# Mutating a nanobody against a MADS-box protein

The target is a MADS-box domain-containing protein from Aspergillaceae.

Target sequence: MAAKRSPIGRRRSNSPRSIRQQQTRRRNSLLRKSFEYCRECDADVFMMIRLRHNGQIVFFNSDSQWPLSREQLASHYPKPQEITWNELAAKYSSPKICDKSHKEK

Starting nanobody, numbered sequentially like the target: EVQLVESGGGLVQPGGSLRLSCAASGRTFSIFVMAWYRQAPGKGRELVAGIINDWYTYYADSVKGRFTISRDNAKNTLYLQMNSLRPEDTAVYYCAAILNVPGVIGAFDERSFDYWGQGTLVTVSS

The predicted pose of the binder on its target:
């Protein structure tokens, strides 16, 4: 059984703590999927995540020779395939994505 | 393995400019993240600007619009162009680097930096 180290008494701020826990859980799931893809499909993945609320940056890299620099990608032939935000939004959004302004009453 | 040497510090009047350089040597092909930190007398060391490969640059709010970080991979040199200098910019400026290794790294976390230079003093004073 793994023994729990002495806790620091982190039982305050349920709302901020709940938001942070959800963000961490989703990030860990994304990292796990990226790692599994590299292992299972013999591929390299680089992922850089910026948390907008505090500017923290975390990245995952599967190999020291990856990723290519932007300059290397720009000169790569044949041209690398790009998949855009709009393409993903069209493919995976079942509910409407409307252009209305966010009127959160 | 990797050595970092800063240069370009000196005495400058408020409103003036300086360009800091950080020459990297050794196994420099592996350098992925570079940053400038500074430490004023009696204060902790703080991040000024950083660059991840050629993909992303970061600036502390106190220097945005005045400082520009850039990197010349052919010369293995990191630069900090400092314009509109103020007395509060007075500090020892350090160059730091993280190598490109597999895993998860908190970019610009001071504890993630493997290599540090000795620092170069910038004094902004009339």
């Amino acid at each position: 059984m793994a023994a729990k180290r002495s806790p620091i008494g982190r039982r305050r701020s349920n709302s901020p703590r709940s938001i942070r826990q959800q963000q961490t859980r989703r990030r860990n799931s994304l990292l796990r999927k990226s790692f599994e893809y590299c292992r299972e499909c013999d591929a390299d993945v680089f992922m850089m995540i910026r948390l907008r609320h505090n500017g923290q940056i975390v990245f995952f890299n599967s190999d020291s020779q990856w990723p290519l620099s932007r300059e290397q990608l720009a000169s790569h032939y044949p041209k690398p395939q790009e998949i855009t935000w709009n393409e993903l939004a069209a493919k995976y959004s079942s509910p409407k994505i409307c252009d209305k302004s966010h009127k959160e009453k | 393995e990797v050595q970092l040497v800063e240069s370009g510090g000196g005495l400058v009047q408020p409103g003036g400019s300086l360009r800091l350089s950080c020459a990297a040597s050794g196994r420099t092909f592996s350098i992925f993240v570079m940053a400038w930190y500074r430490q004023a007398p009696g204060k902790g060391r703080e991040l000024v600007a950083g660059i991840i490969n050629d993909w992303y640059t970061y600036y502390a709010d106190s220097v945005k619009g005045r400082f520009t970080i850039s990197r010349d991979n052919a010369k293995n040199t990191l630069y900090l162009q400092m314009n509109s200098l103020r007395p509060e910019d007075t500090a020892v400026y350090y160059c730091a680097a993280i190598l490109n290794v597999p895993g998860v790294i908190g970019a610009f976390d001071e504890r993630s930096f493997d290599y540090w230079g000795q620092g170069t003093l910038v004094t902004v004073s009339s």

Every structure here, and every gain, loss or tie, is a computational estimate rather than a measurement.

## Round 1

The nanobody takes three mutations, F to Y at position 32, V to A at position 33 and V to L at position 104, and scores below the starting design. Originally, F32 in CDR1 rests against target F46, F59 and P67, V33 against target F59, and V104 in CDR3 against target F60. The variant cannot be placed reliably, so its contacts are unknown. The start remains the running best.

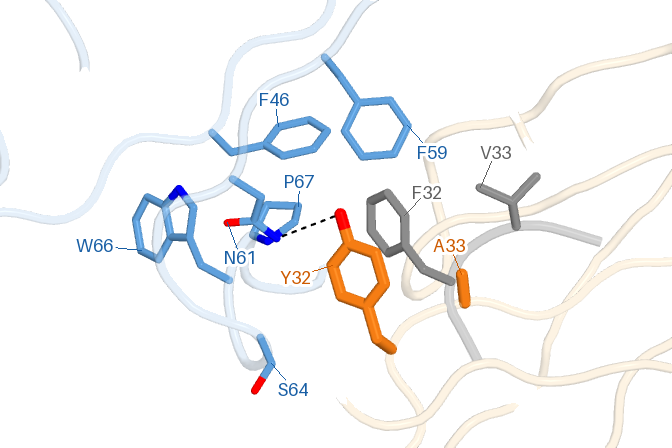
F to Y at position 32 and V to A at position 33, with old side chains gray, new ones orange and target residues, including F46, F59 and P67, blue. Here and below, any dashes link polar atoms that lie close in one sampled model; only those that persist from model to model count as bonds in the text.

## Round 2

Alone, V to W at position 33 scores below the running best. No dependable binding mode emerges. Tryptophan is also hydrophobic, but may be too bulky for the space valine fills beside target F59.

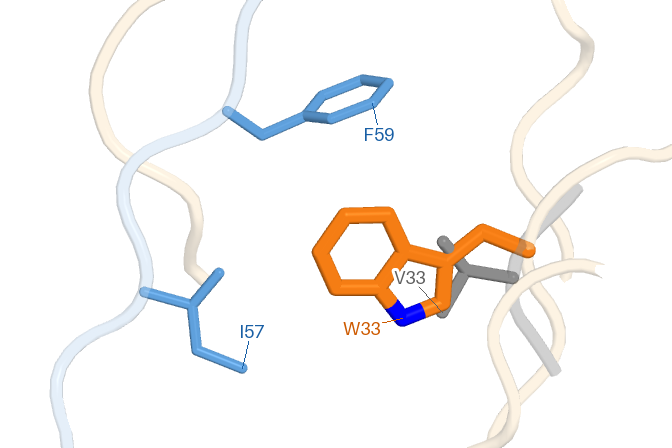
V to W at position 33, with target I57 and F59.

## Round 3

With P to H at position 102, the design scores below the running best. This CDR3 proline lies against target loop residues S62 and D63, while histidine's placement is uncertain. Proline restricts the backbone, so it may help hold CDR3 in shape.

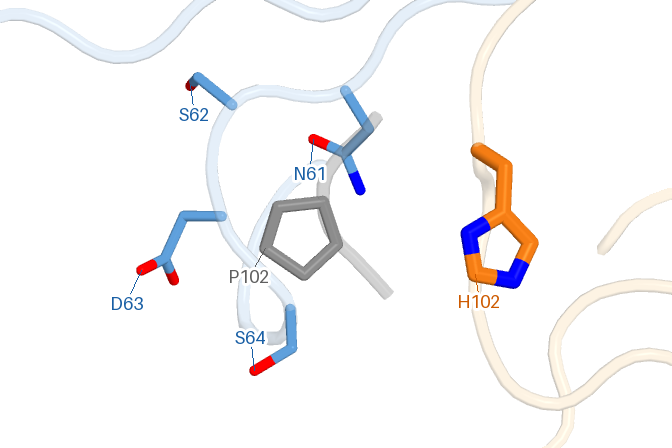
P to H at position 102, overlaid on the earlier design's pose near target S62 and D63.

## Round 4

Together, N to D at position 53, V to L at position 104 and I to E at position 105 score below the running best. Beforehand, N53 in CDR2 grazes target residues 67 to 69, V104 meets target F60, and I105 both touches target F59 and shares a backbone hydrogen bond with it. The new complex is too uncertain to interpret. A charge beside that aromatic ring could be costly, but no mutation is isolated.

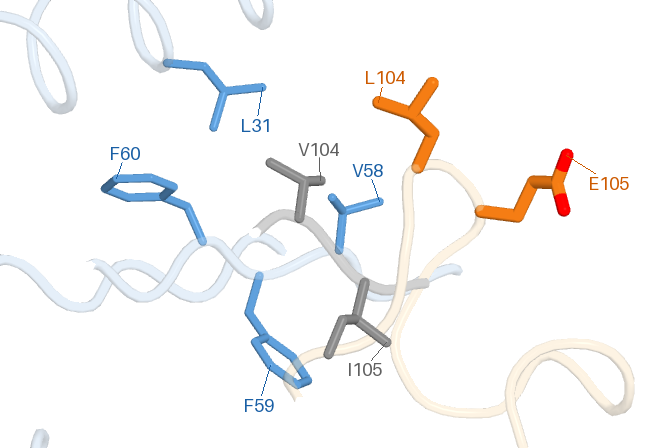
V to L at position 104 and I to E at position 105, overlaid on the earlier design's pose near target F59 and F60.

## Round 5

Next comes G to E at position 103, which scores below the running best. The glycine forms a backbone hydrogen bond with target N61, and the variant has no trustworthy placement. That close approach may depend on glycine's small size or unusual backbone freedom.

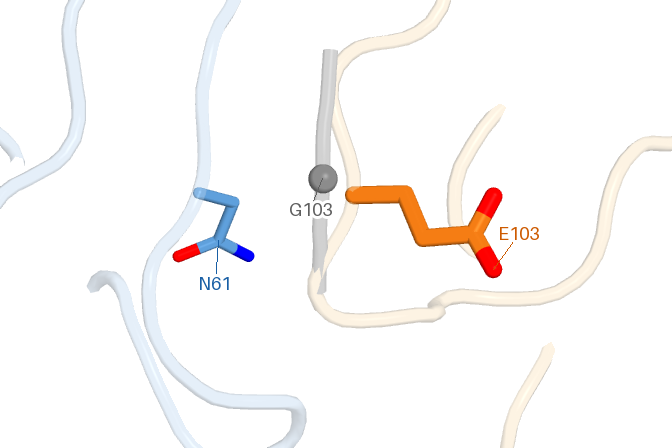
G to E at position 103, with target N61.

## Round 6

Mutating Y to Q at position 56 gives a score below the running best. The CDR2 tyrosine leans on target M48 and I57. The variant's contacts are unresolved, but polar glutamine probably covers these hydrophobic side chains less well than a ring does.

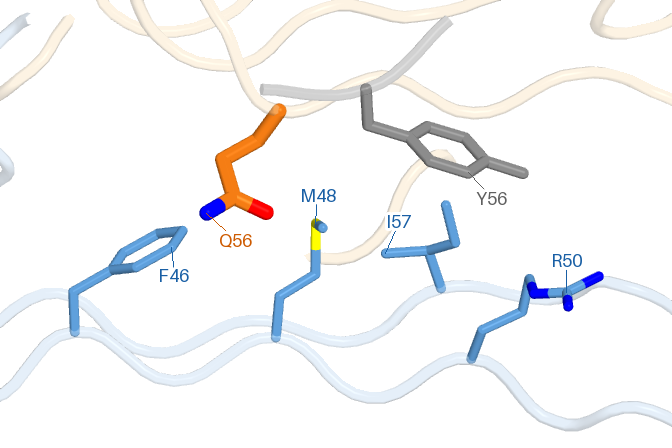
Y to Q at position 56, with target F46, M48, R50 and I57.

## Round 7

The single mutation I to T at position 105 scores above the running best and is carried forward. Like isoleucine, threonine touches target F59 and keeps the backbone hydrogen bond to it, so these contacts do not explain the gain. Both residues branch at the beta carbon, which suits strand pairing; threonine may preserve that geometry while exposing less greasy surface.

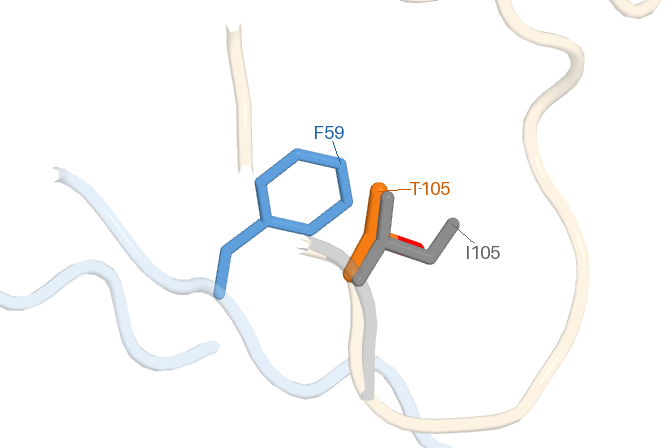
I to T at position 105, with target F59.

## Round 8

Pairing I to V at position 52 with Y to F at position 58 scores below the running best. In CDR2, V52 keeps isoleucine's contact with target M48 and adds target F46. Binder F58 reaches target I57, whereas tyrosine had no consistent partner. However, CDR3 loses side-chain contacts with target F60, S62 and D63, which may outweigh those additions.

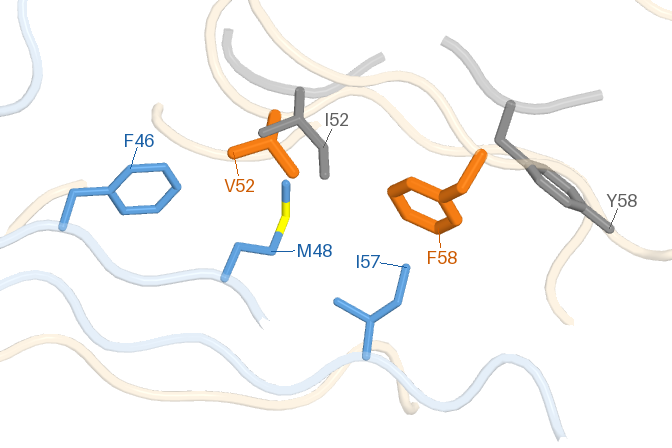
I to V at position 52 and Y to F at position 58, with target F46, M48 and I57.

## Round 9

The combination of I to V at position 52, N to L at position 53 and F to N at position 108 scores about level with the running best and is not kept. Positions 52 and 53 retain their partners. In CDR3, F108 simply lay against target I57, whereas N108 touches target Q56 and I57 and hydrogen-bonds to the target backbone at G55 and I57. A benefit there could be masking a cost in CDR2.

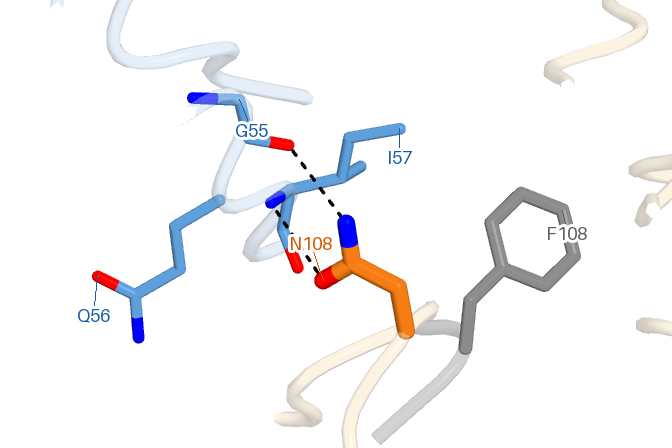
F to N at position 108, with target G55, Q56 and I57.

## Round 10

With Y to F at position 58 and F to N at position 108, the design scores above the running best and replaces it. Binder F58, lacking tyrosine's hydroxyl, gains contact with target I57, while N108 again bonds to the target backbone at G55 and I57. The pair plausibly serves both the strand's hydrophobic side chain and its polar backbone, though neither mutation can be credited alone.

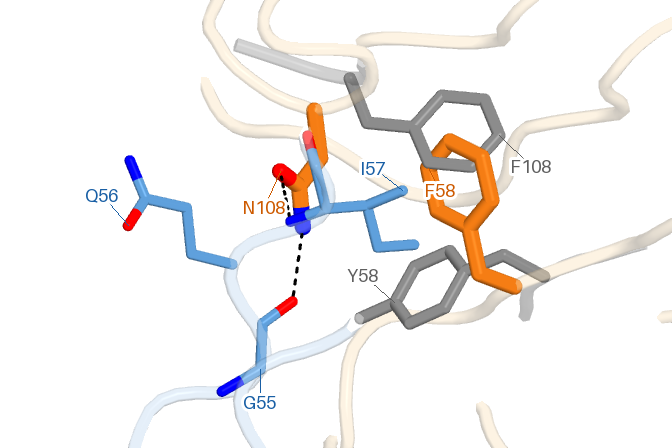
F to N at position 108 and Y to F at position 58, with target G55, Q56 and I57.

## Round 11

Three CDR2 mutations, I to V at position 52, N to L at position 53 and Y to G at position 56, score far below the running best. Position 52 shifts from target M48 to F46 and F59, and L53 settles against target P67. Glycine gives up nearly all of tyrosine's contact with target M48 and I57, and binder D54 loses a hydrogen bond to target R70. Removing the ring probably contributes, given round 6.

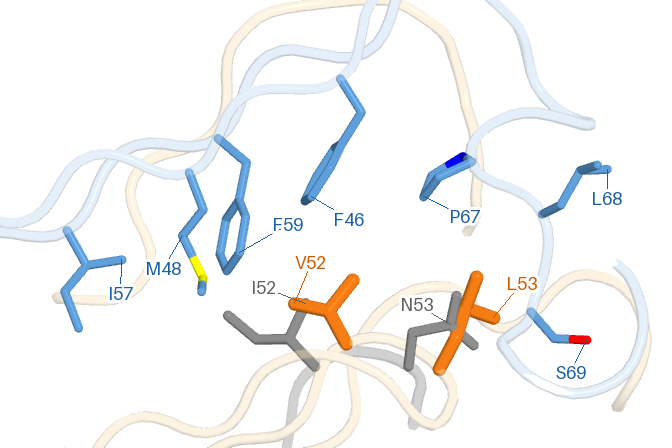
I to V at position 52 and N to L at position 53, with target F46, M48, F59 and P67.

## Round 12

A variant carrying F to L at position 32, I to V at position 52 and G to F at position 106 scores far below the running best. Previously, F32 met target F46, F59 and P67, I52 met target M48, and G106 in CDR3 skimmed target I57 and V58. Without a credible model of the new complex, the cause stays open.

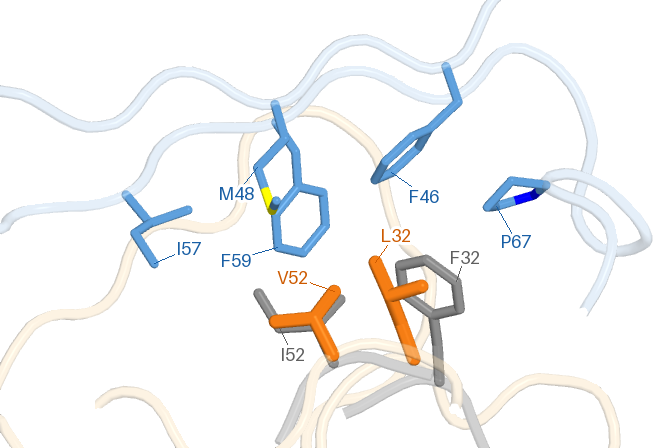
F to L at position 32 and I to V at position 52, with target F46, M48, F59 and P67.

## Round 13

Applying just I to V at position 52 and G to F at position 106 also scores far below the running best. V52 only brushes target F46 and M48, and F106 finds little purchase on target residues 57 to 59. Binder D54 also loses a hydrogen bond to target R70, suggesting that CDR2 sits less snugly.

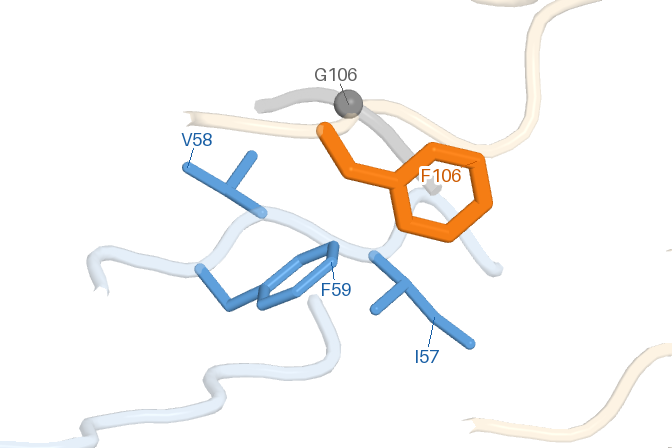
G to F at position 106, with target I57, V58 and F59.

## Round 14

Combining F to L at position 32, G to F at position 106 and F to Y at position 113 scores above the running best, and all three are kept. L32 retains target F59 and P67 but releases F46. F106 now rests on target V58, a natural hydrophobic partner, while position 113 in CDR3 has no lasting target contact before or after. Binder N53 gains a hydrogen bond to the backbone of target L68, although some packing against target M48, I57 and F59 disappears.

Round 12 shared the mutations at positions 32 and 106, so keeping I52, adding Y113, or both must account for the different outcome.

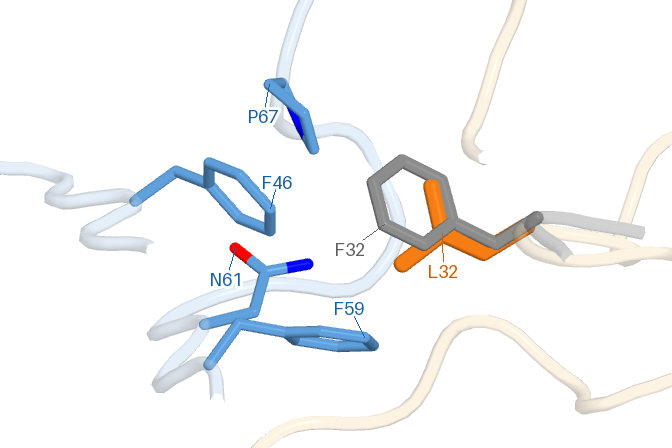
F to L at position 32, with target F46, F59, N61 and P67.

## Round 15

The neighboring mutations F to L at position 106 and A to L at position 107 score far below the running best. L106 still touches target V58, and L107 keeps alanine's backbone bond and packing with target I57 while adding target F59. Elsewhere, binder V33 loses target F59, N53 its bond to target L68, and D54 its packing against target R70. The larger residue at 107 may be displacing the other loops.

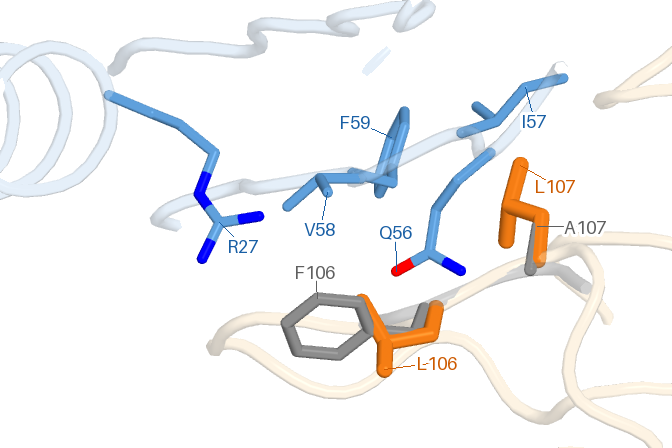
F to L at position 106 and A to L at position 107, with target I57, V58 and F59.

## Round 16

Two reversions, F to Y at position 58 and T to I at position 105, score far below the running best. Their contacts with target I57 and F59, respectively, persist, while binder W55 trades target F46 and P67 for L73. The result agrees with rounds 7 and 10, but the local contacts do not explain its size.

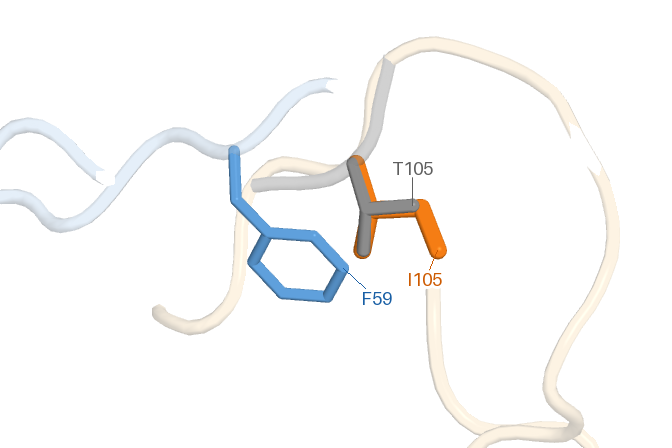
T to I at position 105, with target F59.

## Round 17

On its own, I to V at position 52 scores below the running best. Here isoleucine reaches target F59, whereas valine, one carbon smaller, makes only glancing contact with target F46 and M48. This isolates a cost that may also have burdened earlier combinations containing V52.

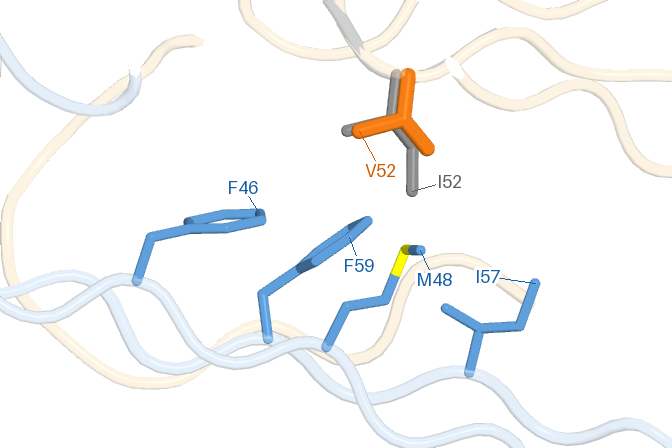
I to V at position 52, with target F46, M48, I57 and F59.

## The resulting design

The round 14 design is the best overall, scoring far above the start with a confidently predicted interface. It carries L32, F58, T105, F106, N108 and Y113.

Final sequence: EVQLVESGGGLVQPGGSLRLSCAASGRTFSILVMAWYRQAPGKGRELVAGIINDWYTFYADSVKGRFTISRDNAKNTLYLQMNSLRPEDTAVYYCAAILNVPGVTFANDERSYDYWGQGTLVTVSS

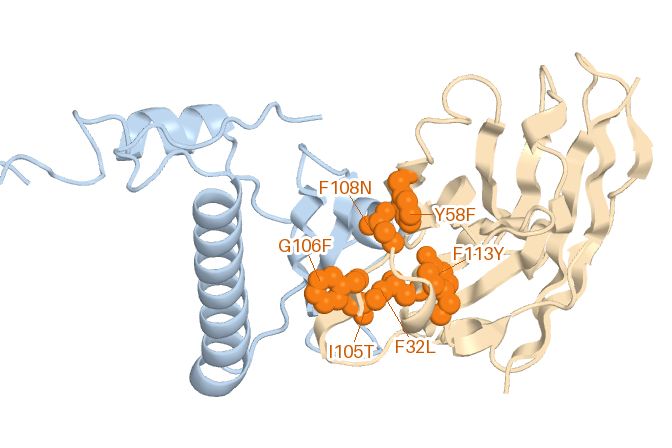
The whole final complex, with the target pale blue, the binder pale orange and side chains that differ from the start as orange spheres.

## What this target wants

The predictions favor a CDR3 that follows the target strand, with binder G103, T105 and A107 bonding backbone to backbone with target N61, F59 and I57. Small side chains suit these positions. Between them, hydrophobic V104 and F106 cover target F60 and V58. Asparagines at binder positions 100 and 108 hydrogen-bond to the target backbone at either end, and P102 meets the target loop.

In the other loops, the predictions favor aliphatic residues at 32, 33 and 52 around target F59, and aromatic rings at 56 and 58 over target I57. Binder N53, D54 and W55 add hydrogen bonds along the target backbone from P67 to R70.

Single mutations argue against tryptophan at binder position 33, valine at 52, glutamine at 56, histidine at 102 and glutamate at 103. The case against glutamate at 105 or leucine at 107 is less certain, since each appears only alongside other mutations.